# Substitutions in a nanobody designed against an Hpt domain

A single tyrosine stands out on the largely helical site considered here, among leucines, a phenylalanine, histidines and lysines. The target is an Hpt domain-containing protein from Desulfobulbus sp., and the binder is a nanobody. All structures and outcomes below come from computation, and no affinity has been measured.

Target sequence: MKGQTYRQTIRDHLASAYLLTEEKIDAVLPAFLDTLLAHMLRLEKNLADNDLEQLAKSGHVLKGALLNLGLHELADMAHAIEQCCATPATVPELPQQVSRLRTEIASFTRQAPRRTKQR

Starting nanobody: QVQLQESGGGLEQPGGSLRLSCATSGVTIGVKGVGWYRQAPGKQRELVATFADPDVIVYADFVEGRFTISRDNAKNTVYLQMNGLRPEDTAVYYCHAKVPSGNRPYLESYWGQGTQVTVSS

Backbone model:
Amino acid sequence: MKGQTYRQTIRDHLASAYLLTEEKIDAVLPAFLDTLLAHMLRLEKNLADNDLEQLAKSGHVLKGALLNLGLHELADMAHAIEQCCATPATVPELPQQVSRLRTEIASFTRQAPRRTKQR
Amino acid sequence: QVQLQESGGGLEQPGGSLRLSCATSGVTIGVKGVGWYRQAPGKQRELVATFADPDVIVYADFVEGRFTISRDNAKNTVYLQMNGLRPEDTAVYYCHAKVPSGNRPYLESYWGQGTQVTVSS
């Protein structure tokens, strides 16, 4: 259910921001989701490598990607991760923050309904 | 500090070609949304083509395969190759970047000054 809500939010945003038809949105949506997942995986790799500088940079990139899809609540989570990287006392919170964001993103990126039959 | 500078506009005949360039500074185009919009007199500004996410390209429907967006990350430059130009393509073409704020969870928009494309009938 929550993943379907995120997908609808993305579709509404793409329609209004780019004035796209539903057919065009269907055509580009898989690429947006694949790219978002790649950003999320890079964030997780940087956490695993304990590379705070790259973690902050990948958090910043992920925040931008989420905003570009209209996912403001998730962008807030990426922003918080970015801020944690800059605040030494909060660094121990990073694994939980990253895991929480991954869960939200996974809810709509692992379900990839493709509109291959509408033209 | 984000700066966008367009070039390459001009006067063309229908069916002709132009290549627009957007030189950028203060933004890494390989990781940011950078693209092209246009505004004809008396009309609203509208999308032409953009890297909506670094690796996702979106074209407006009116492009109909005539225009191609590309980039050179080493030169921090985004291009718009315009082929099959029509009189209705006459407009000011703007480079646009969406950059996440470092302090807030929102995107900031930056616009170039624009370059005029005129296609005579």

Numbering is sequential along each chain, not by an antibody scheme, and residues belong to the nanobody unless attributed to the target. Initially, CDR2 lies against target Tyr18 and Phe32, while CDR3 follows the helix running from target His60 to Asn68. Each round is compared with the working design, the best so far.

## Round 1: arginine in place of Val56, asparagine in place of Pro100

Val56 in CDR2 rests on target Ala31 and Phe32, and Pro100 in CDR3 on target Gly64. The variant ranks worse and cannot be placed reliably on the target. Both substitutions bring polar groups to nonpolar contacts, so either could be responsible.

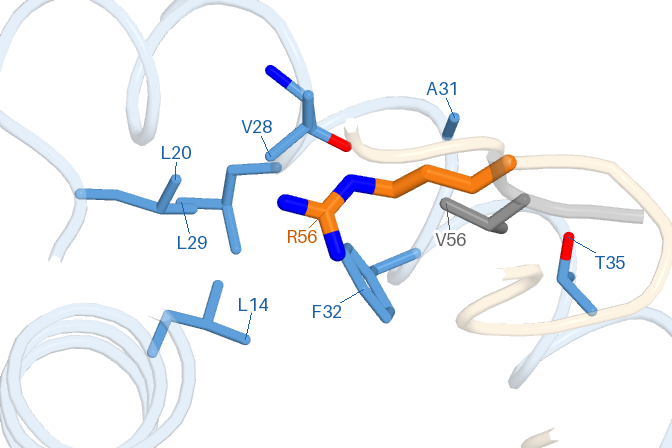
Arginine (orange) in place of Val56 (gray), overlaid on the earlier pose near target Ala31 and Phe32 (blue). Throughout, dashed lines are the polar contacts of just the one model drawn; some don't hold up in repeat predictions, and the text doesn't count them.

## Round 2: asparagine in place of Tyr106

Tyr106 in CDR3 only grazes target Leu67. The substitution is predicted to be damaging, leaving the binding mode uncertain. So faint a contact does not explain this; the ring may support the loop itself.

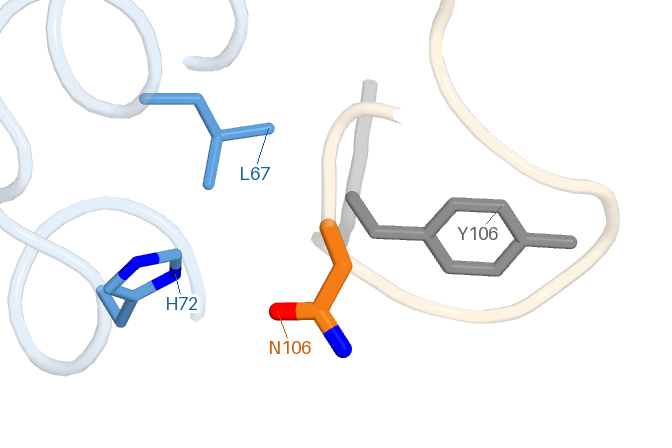
Asparagine in place of Tyr106, with target Leu67 and His72.

## Round 3: asparagine in place of Pro54, tyrosine in place of Val58

In CDR2, Pro54 brushes target His39, and Val58 lies against target Leu20 and Phe32. The pair ranks worse, with no dependable pose. Tyrosine may be too bulky, or the loop may need proline's rigidity.

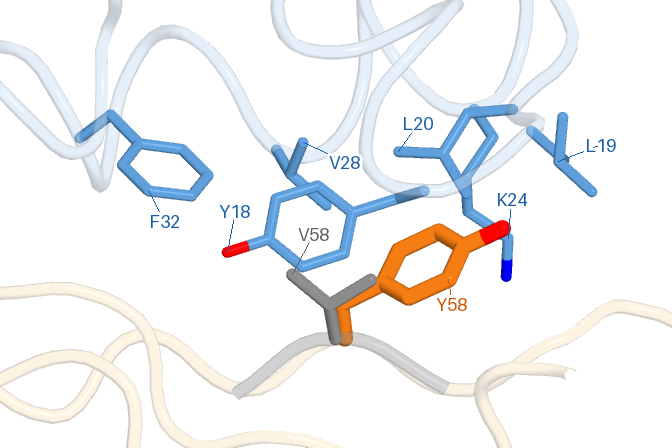
Tyrosine in place of Val58, overlaid on the earlier pose near target Leu20 and Phe32.

## Round 4: isoleucine in place of Thr50, glycine in place of Asp53

Thr50 contacts target Tyr18, while Asp53 meets target Thr35 and hydrogen-bonds to target His39. These CDR2 substitutions are predicted to destabilize the complex, and no convincing arrangement emerges. Glycine cannot make the side-chain bond, though isoleucine could also crowd the tyrosine.

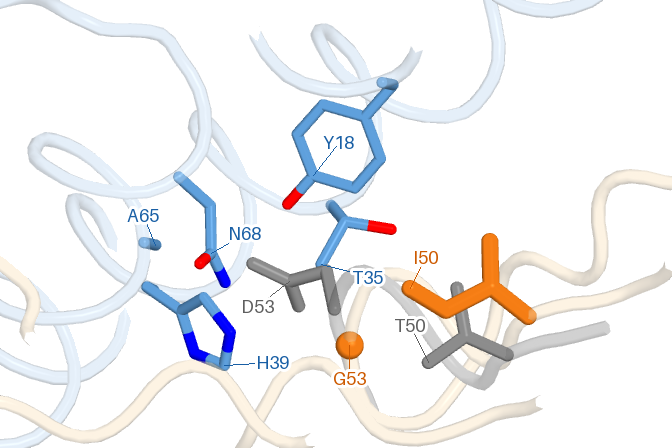
Isoleucine in place of Thr50 and glycine in place of Asp53, with target Tyr18, Thr35 and His39.

## Round 5: serine in place of Asp53, leucine in place of Gly102

Asp53 again gives up its place beside target Thr35 and His39, and Gly102 in CDR3 skims target His60, Lys63 and His79. The variant ranks worse, its placement unresolved. Removing aspartate may be costly here, but it is never tested alone.

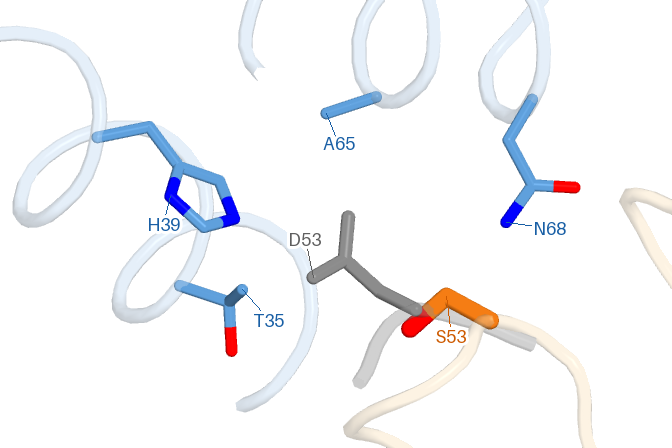
Serine in place of Asp53, with target Thr35 and His39.

## Round 6: methionine in place of Ser101

The backbone of Ser101 in CDR3 hydrogen-bonds to target Lys63. Methionine is predicted to be damaging, and the pose becomes unreliable. A backbone bond need not depend on the side chain, so an altered loop shape is one possibility.

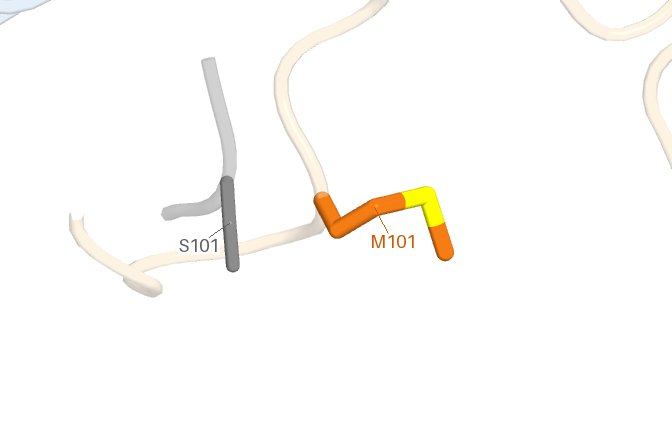
Methionine in place of Ser101, with no target residue near enough to draw.

## Round 7: arginine in place of Gly102

Gly102 has only glancing contact with target His60, Lys63 and His79. This variant ranks better and becomes the working design. Arg102 lies against target His60, which also gains a hydrogen bond to the Pro100 backbone. The long side chain probably helps seat the loop on the histidine.

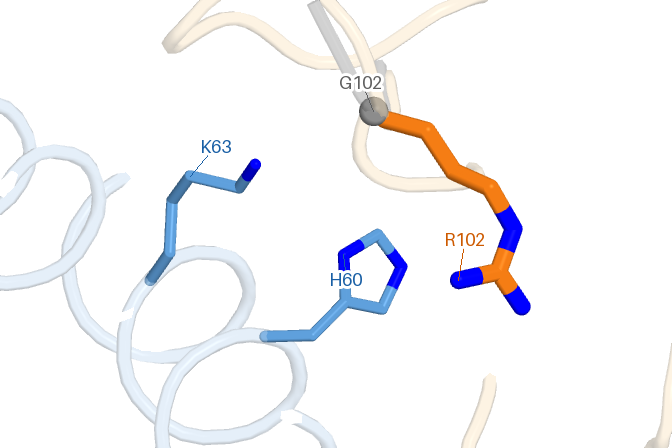
Arginine in place of Gly102, with target His60 and Lys63.

## Round 8: leucine in place of Pro100

Pro100 now contacts target His60 and Gly64, with its backbone bond to the histidine. Leucine is predicted to stabilize the complex and is carried forward. It keeps that bond and spans target His60, Lys63 and Leu67, plausibly burying more nonpolar surface.

Elsewhere, Ala52 reaches target Tyr18, the Lys32 backbone bonds to target Asn68, and Arg104 takes over from Ser101 in bonding to target Lys63. Asp53 loses its contacts with target Thr35 and His39, which appear dispensable in this arrangement.

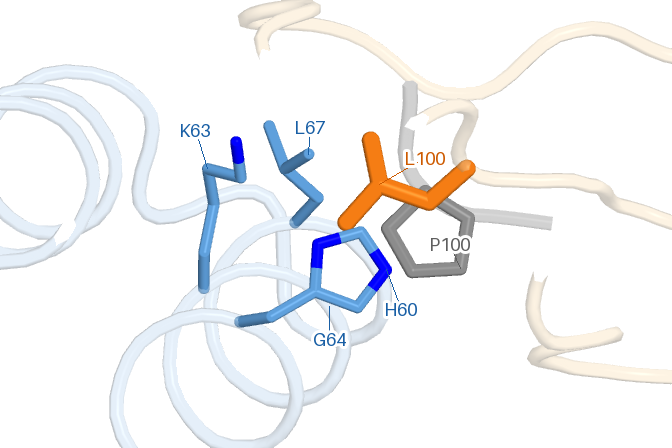
Leucine in place of Pro100, with target His60, Lys63, Gly64 and Leu67.

## Round 9: glutamate in place of Arg104

Arg104 in CDR3 hydrogen-bonds through its backbone to target Lys63. The charge reversal ranks worse. Glu104 loses the bond and scarcely reaches the lysine, suggesting that loop position matters more than a nearby opposite charge.

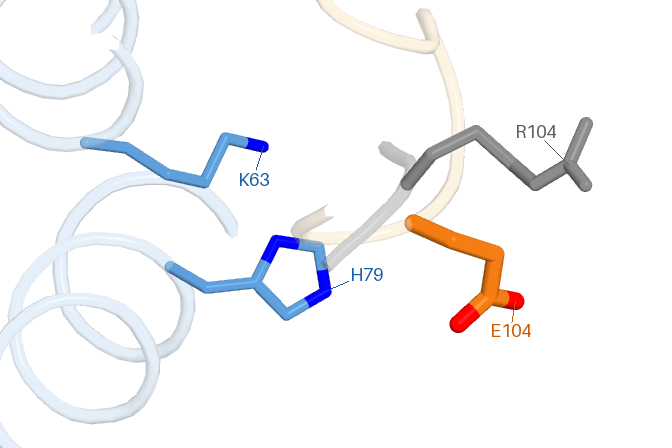
Glutamate in place of Arg104, with target Lys63 and His79.

## Round 10: leucine in place of Lys32, glutamate in place of Asp55

Lys32 in CDR1 covers target Gly64 and bonds through its backbone to target Asn68; Asp55 in CDR2 grazes target Thr35. Together the substitutions are predicted to be damaging. Leu32 makes no lasting contact, and Glu55 remains peripheral. Leu100 reaches target Gly64, but Arg104 loses its bond to target Lys63, hinting at a shift in CDR3.

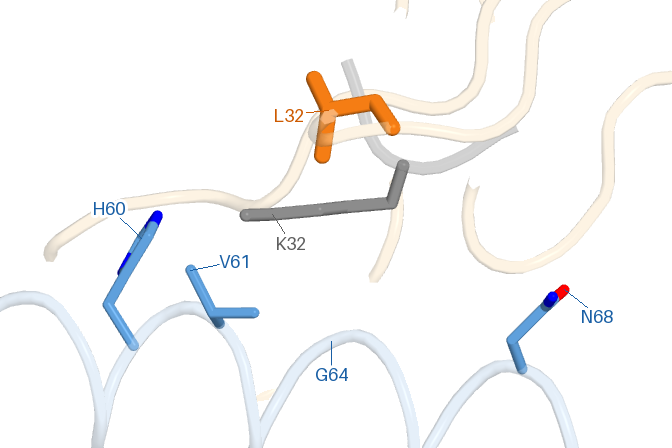
Leucine in place of Lys32, with target His60, Gly64 and Asn68.

## Round 11: threonine in place of Val56

Val56 sits on target Ala31 and Phe32. Threonine, though similar in shape, ranks worse. It retains only the phenylalanine contact, and its hydroxyl probably suits this nonpolar patch less well than a methyl group.

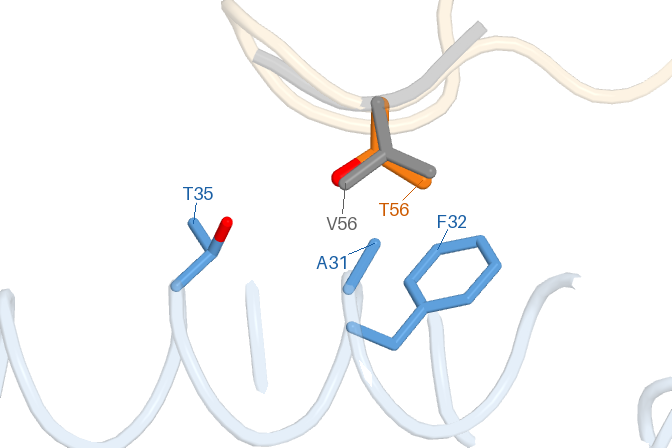
Threonine in place of Val56, with target Ala31, Phe32 and Thr35.

## Round 12: glutamate in place of Lys98

Lys98 in CDR3 hydrogen-bonds to target Tyr18 and Asn68. The substitution is predicted to destabilize the complex. Both bonds disappear, although Pro105 gains contact with target His79. Glutamate is shorter and cannot donate hydrogen bonds as lysine does, which likely explains the loss.

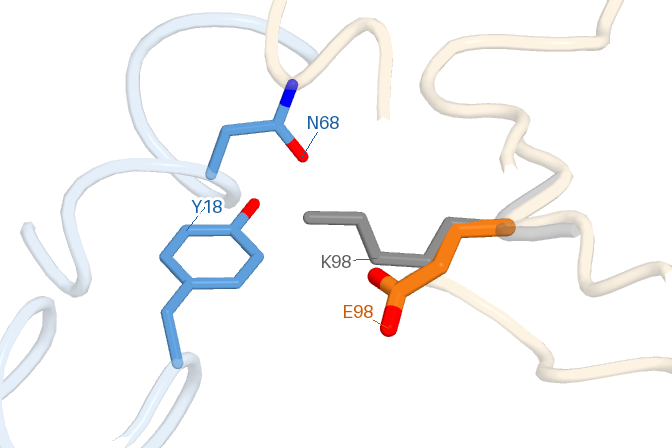
Glutamate in place of Lys98, with target Tyr18 and Asn68.

## Round 13: leucine in place of Lys32, glutamate in place of Asn103

Lys32 engages target Gly64 and Asn68, while Asn103 in CDR3 lightly touches target Lys63, His79 and Glu82. The combination ranks worse. Leu32 keeps the glycine contact but not the asparagine bond, and Glu103 brushes only target His79. As in round 10, Leu100 gains target Gly64 and Arg104 loses its bond, which points to the shared leucine without isolating it.

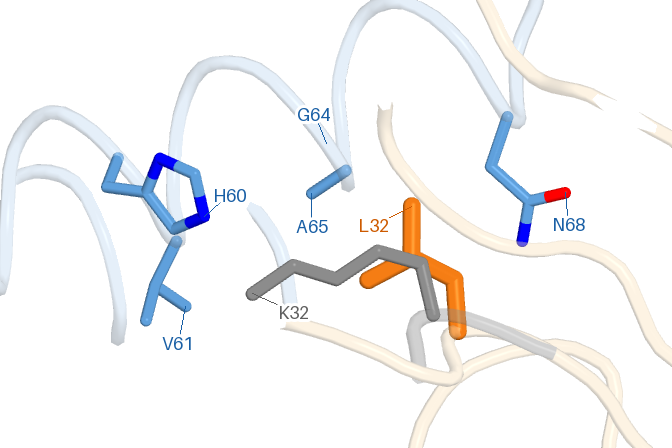
Leucine in place of Lys32, with target Val61, Gly64, Ala65 and Asn68.

## Round 14: asparagine in place of Ile29, phenylalanine in place of Val56

Ile29 in CDR1 has no persistent target contact, and Val56 lies on target Ala31 and Phe32. The prediction is that the pair is damaging. Phe56 keeps both contacts, and Asn29 grazes target His60. Tyr37 and Pro105 gain contacts, but Leu47 leaves target Tyr18, Val58 leaves target Leu20, and Lys98 loses its bond to target Asn68. The larger ring may displace the nanobody, though asparagine could contribute.

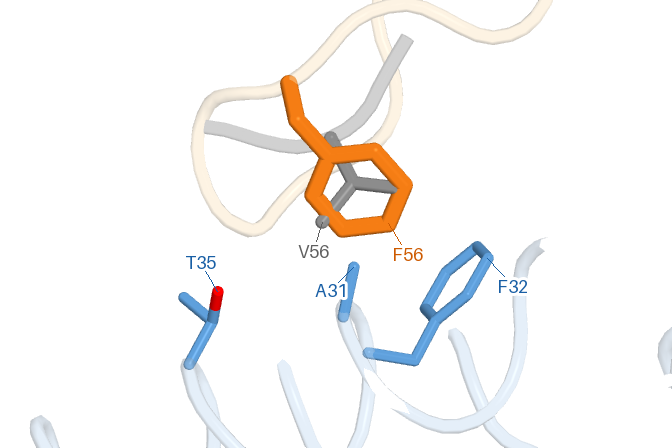
Phenylalanine in place of Val56, with target Ala31, Phe32 and Thr35.

## Round 15: isoleucine in place of Val56, serine in place of Arg104

Val56 contacts target Ala31 and Phe32, and the Arg104 backbone bonds to target Lys63. The pair is predicted to be advantageous, and both substitutions enter the working design. The same contacts persist, so they do not explain the gain. Isoleucine may fill the patch better, or serine may relieve repulsion near the lysine.

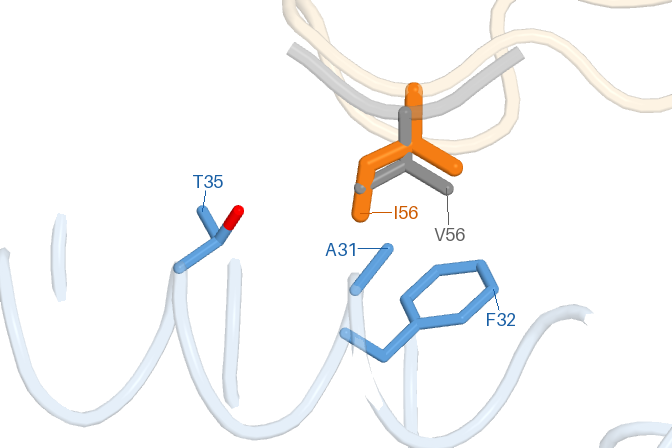
Isoleucine in place of Val56, with target Ala31, Phe32 and Thr35.

## Round 16: asparagine in place of Lys32, arginine in place of Pro105

Lys32 holds its contacts with target Gly64 and Asn68, while Pro105 in CDR3 just reaches target Leu67. This variant ranks far worse. Arg105 forms a salt bridge with target Asp76 and meets target His79, but Asn32 disengages. Tyr37, Ala52 and Lys98 gain contacts, while Leu47 leaves target Tyr18, Val58 leaves target Leu20, and Leu100 loses its bond to target His60. The salt bridge apparently cannot offset this rearrangement.

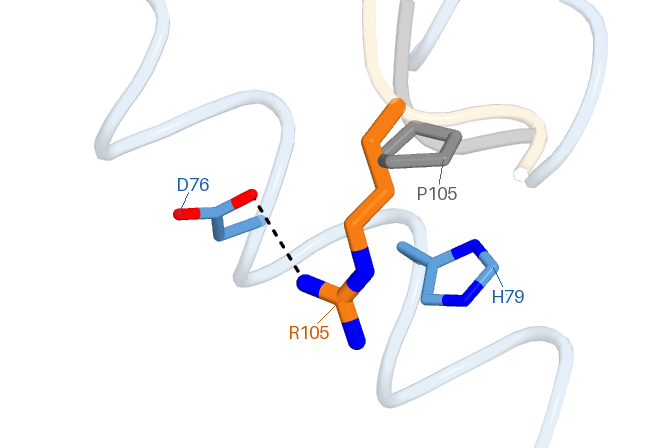
Arginine in place of Pro105, with target Asp76 and His79.

## The resulting design

The best design is that of round 15, carrying Ile56, Leu100, Arg102 and Ser104. It ranks far better than the start, and its modelled interface is moderately confident.

Final nanobody: QVQLQESGGGLEQPGGSLRLSCATSGVTIGVKGVGWYRQAPGKQRELVATFADPDIIVYADFVEGRFTISRDNAKNTVYLQMNGLRPEDTAVYYCHAKVLSRNSPYLESYWGQGTQVTVSS

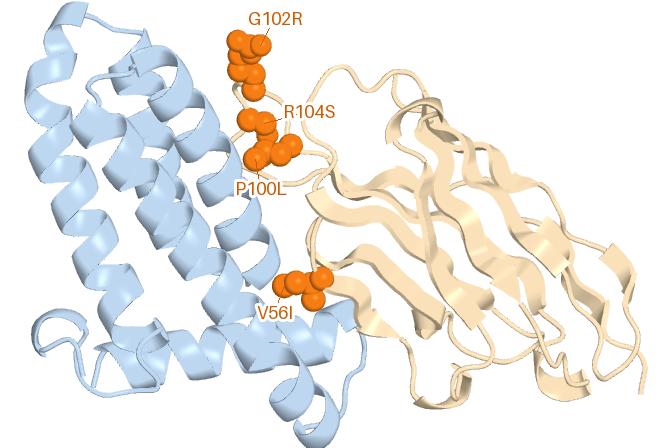
The final complex, with the target pale blue, the nanobody pale orange and the changed side chains as orange spheres.

## What the target wants from a binder

The predictions favor branched, nonpolar side chains at two places: leucine at position 100 against target His60, Lys63 and Leu67, and isoleucine or valine at position 56 against target Ala31 and Phe32. Arginine is preferred to glycine at 102, although its histidine contact is not evident in the final model.

Leu47, Thr50 and Ala52 surround target Tyr18, and Lys98 links it to target Asn68. Val58 covers target Leu20, Leu107 meets target Leu67 and Asn68, and Asp61 forms a salt bridge with target Lys24. Backbone hydrogen bonds from positions 32, 52, 59, 100 and 104 complete the interface.

The predictions disfavor threonine at 56, glutamate at 98 or 104, methionine at 101 and asparagine at 106. They also argue for keeping Lys32 and avoiding a bulky ring at 56 or 58, though those substitutions are tested only in pairs.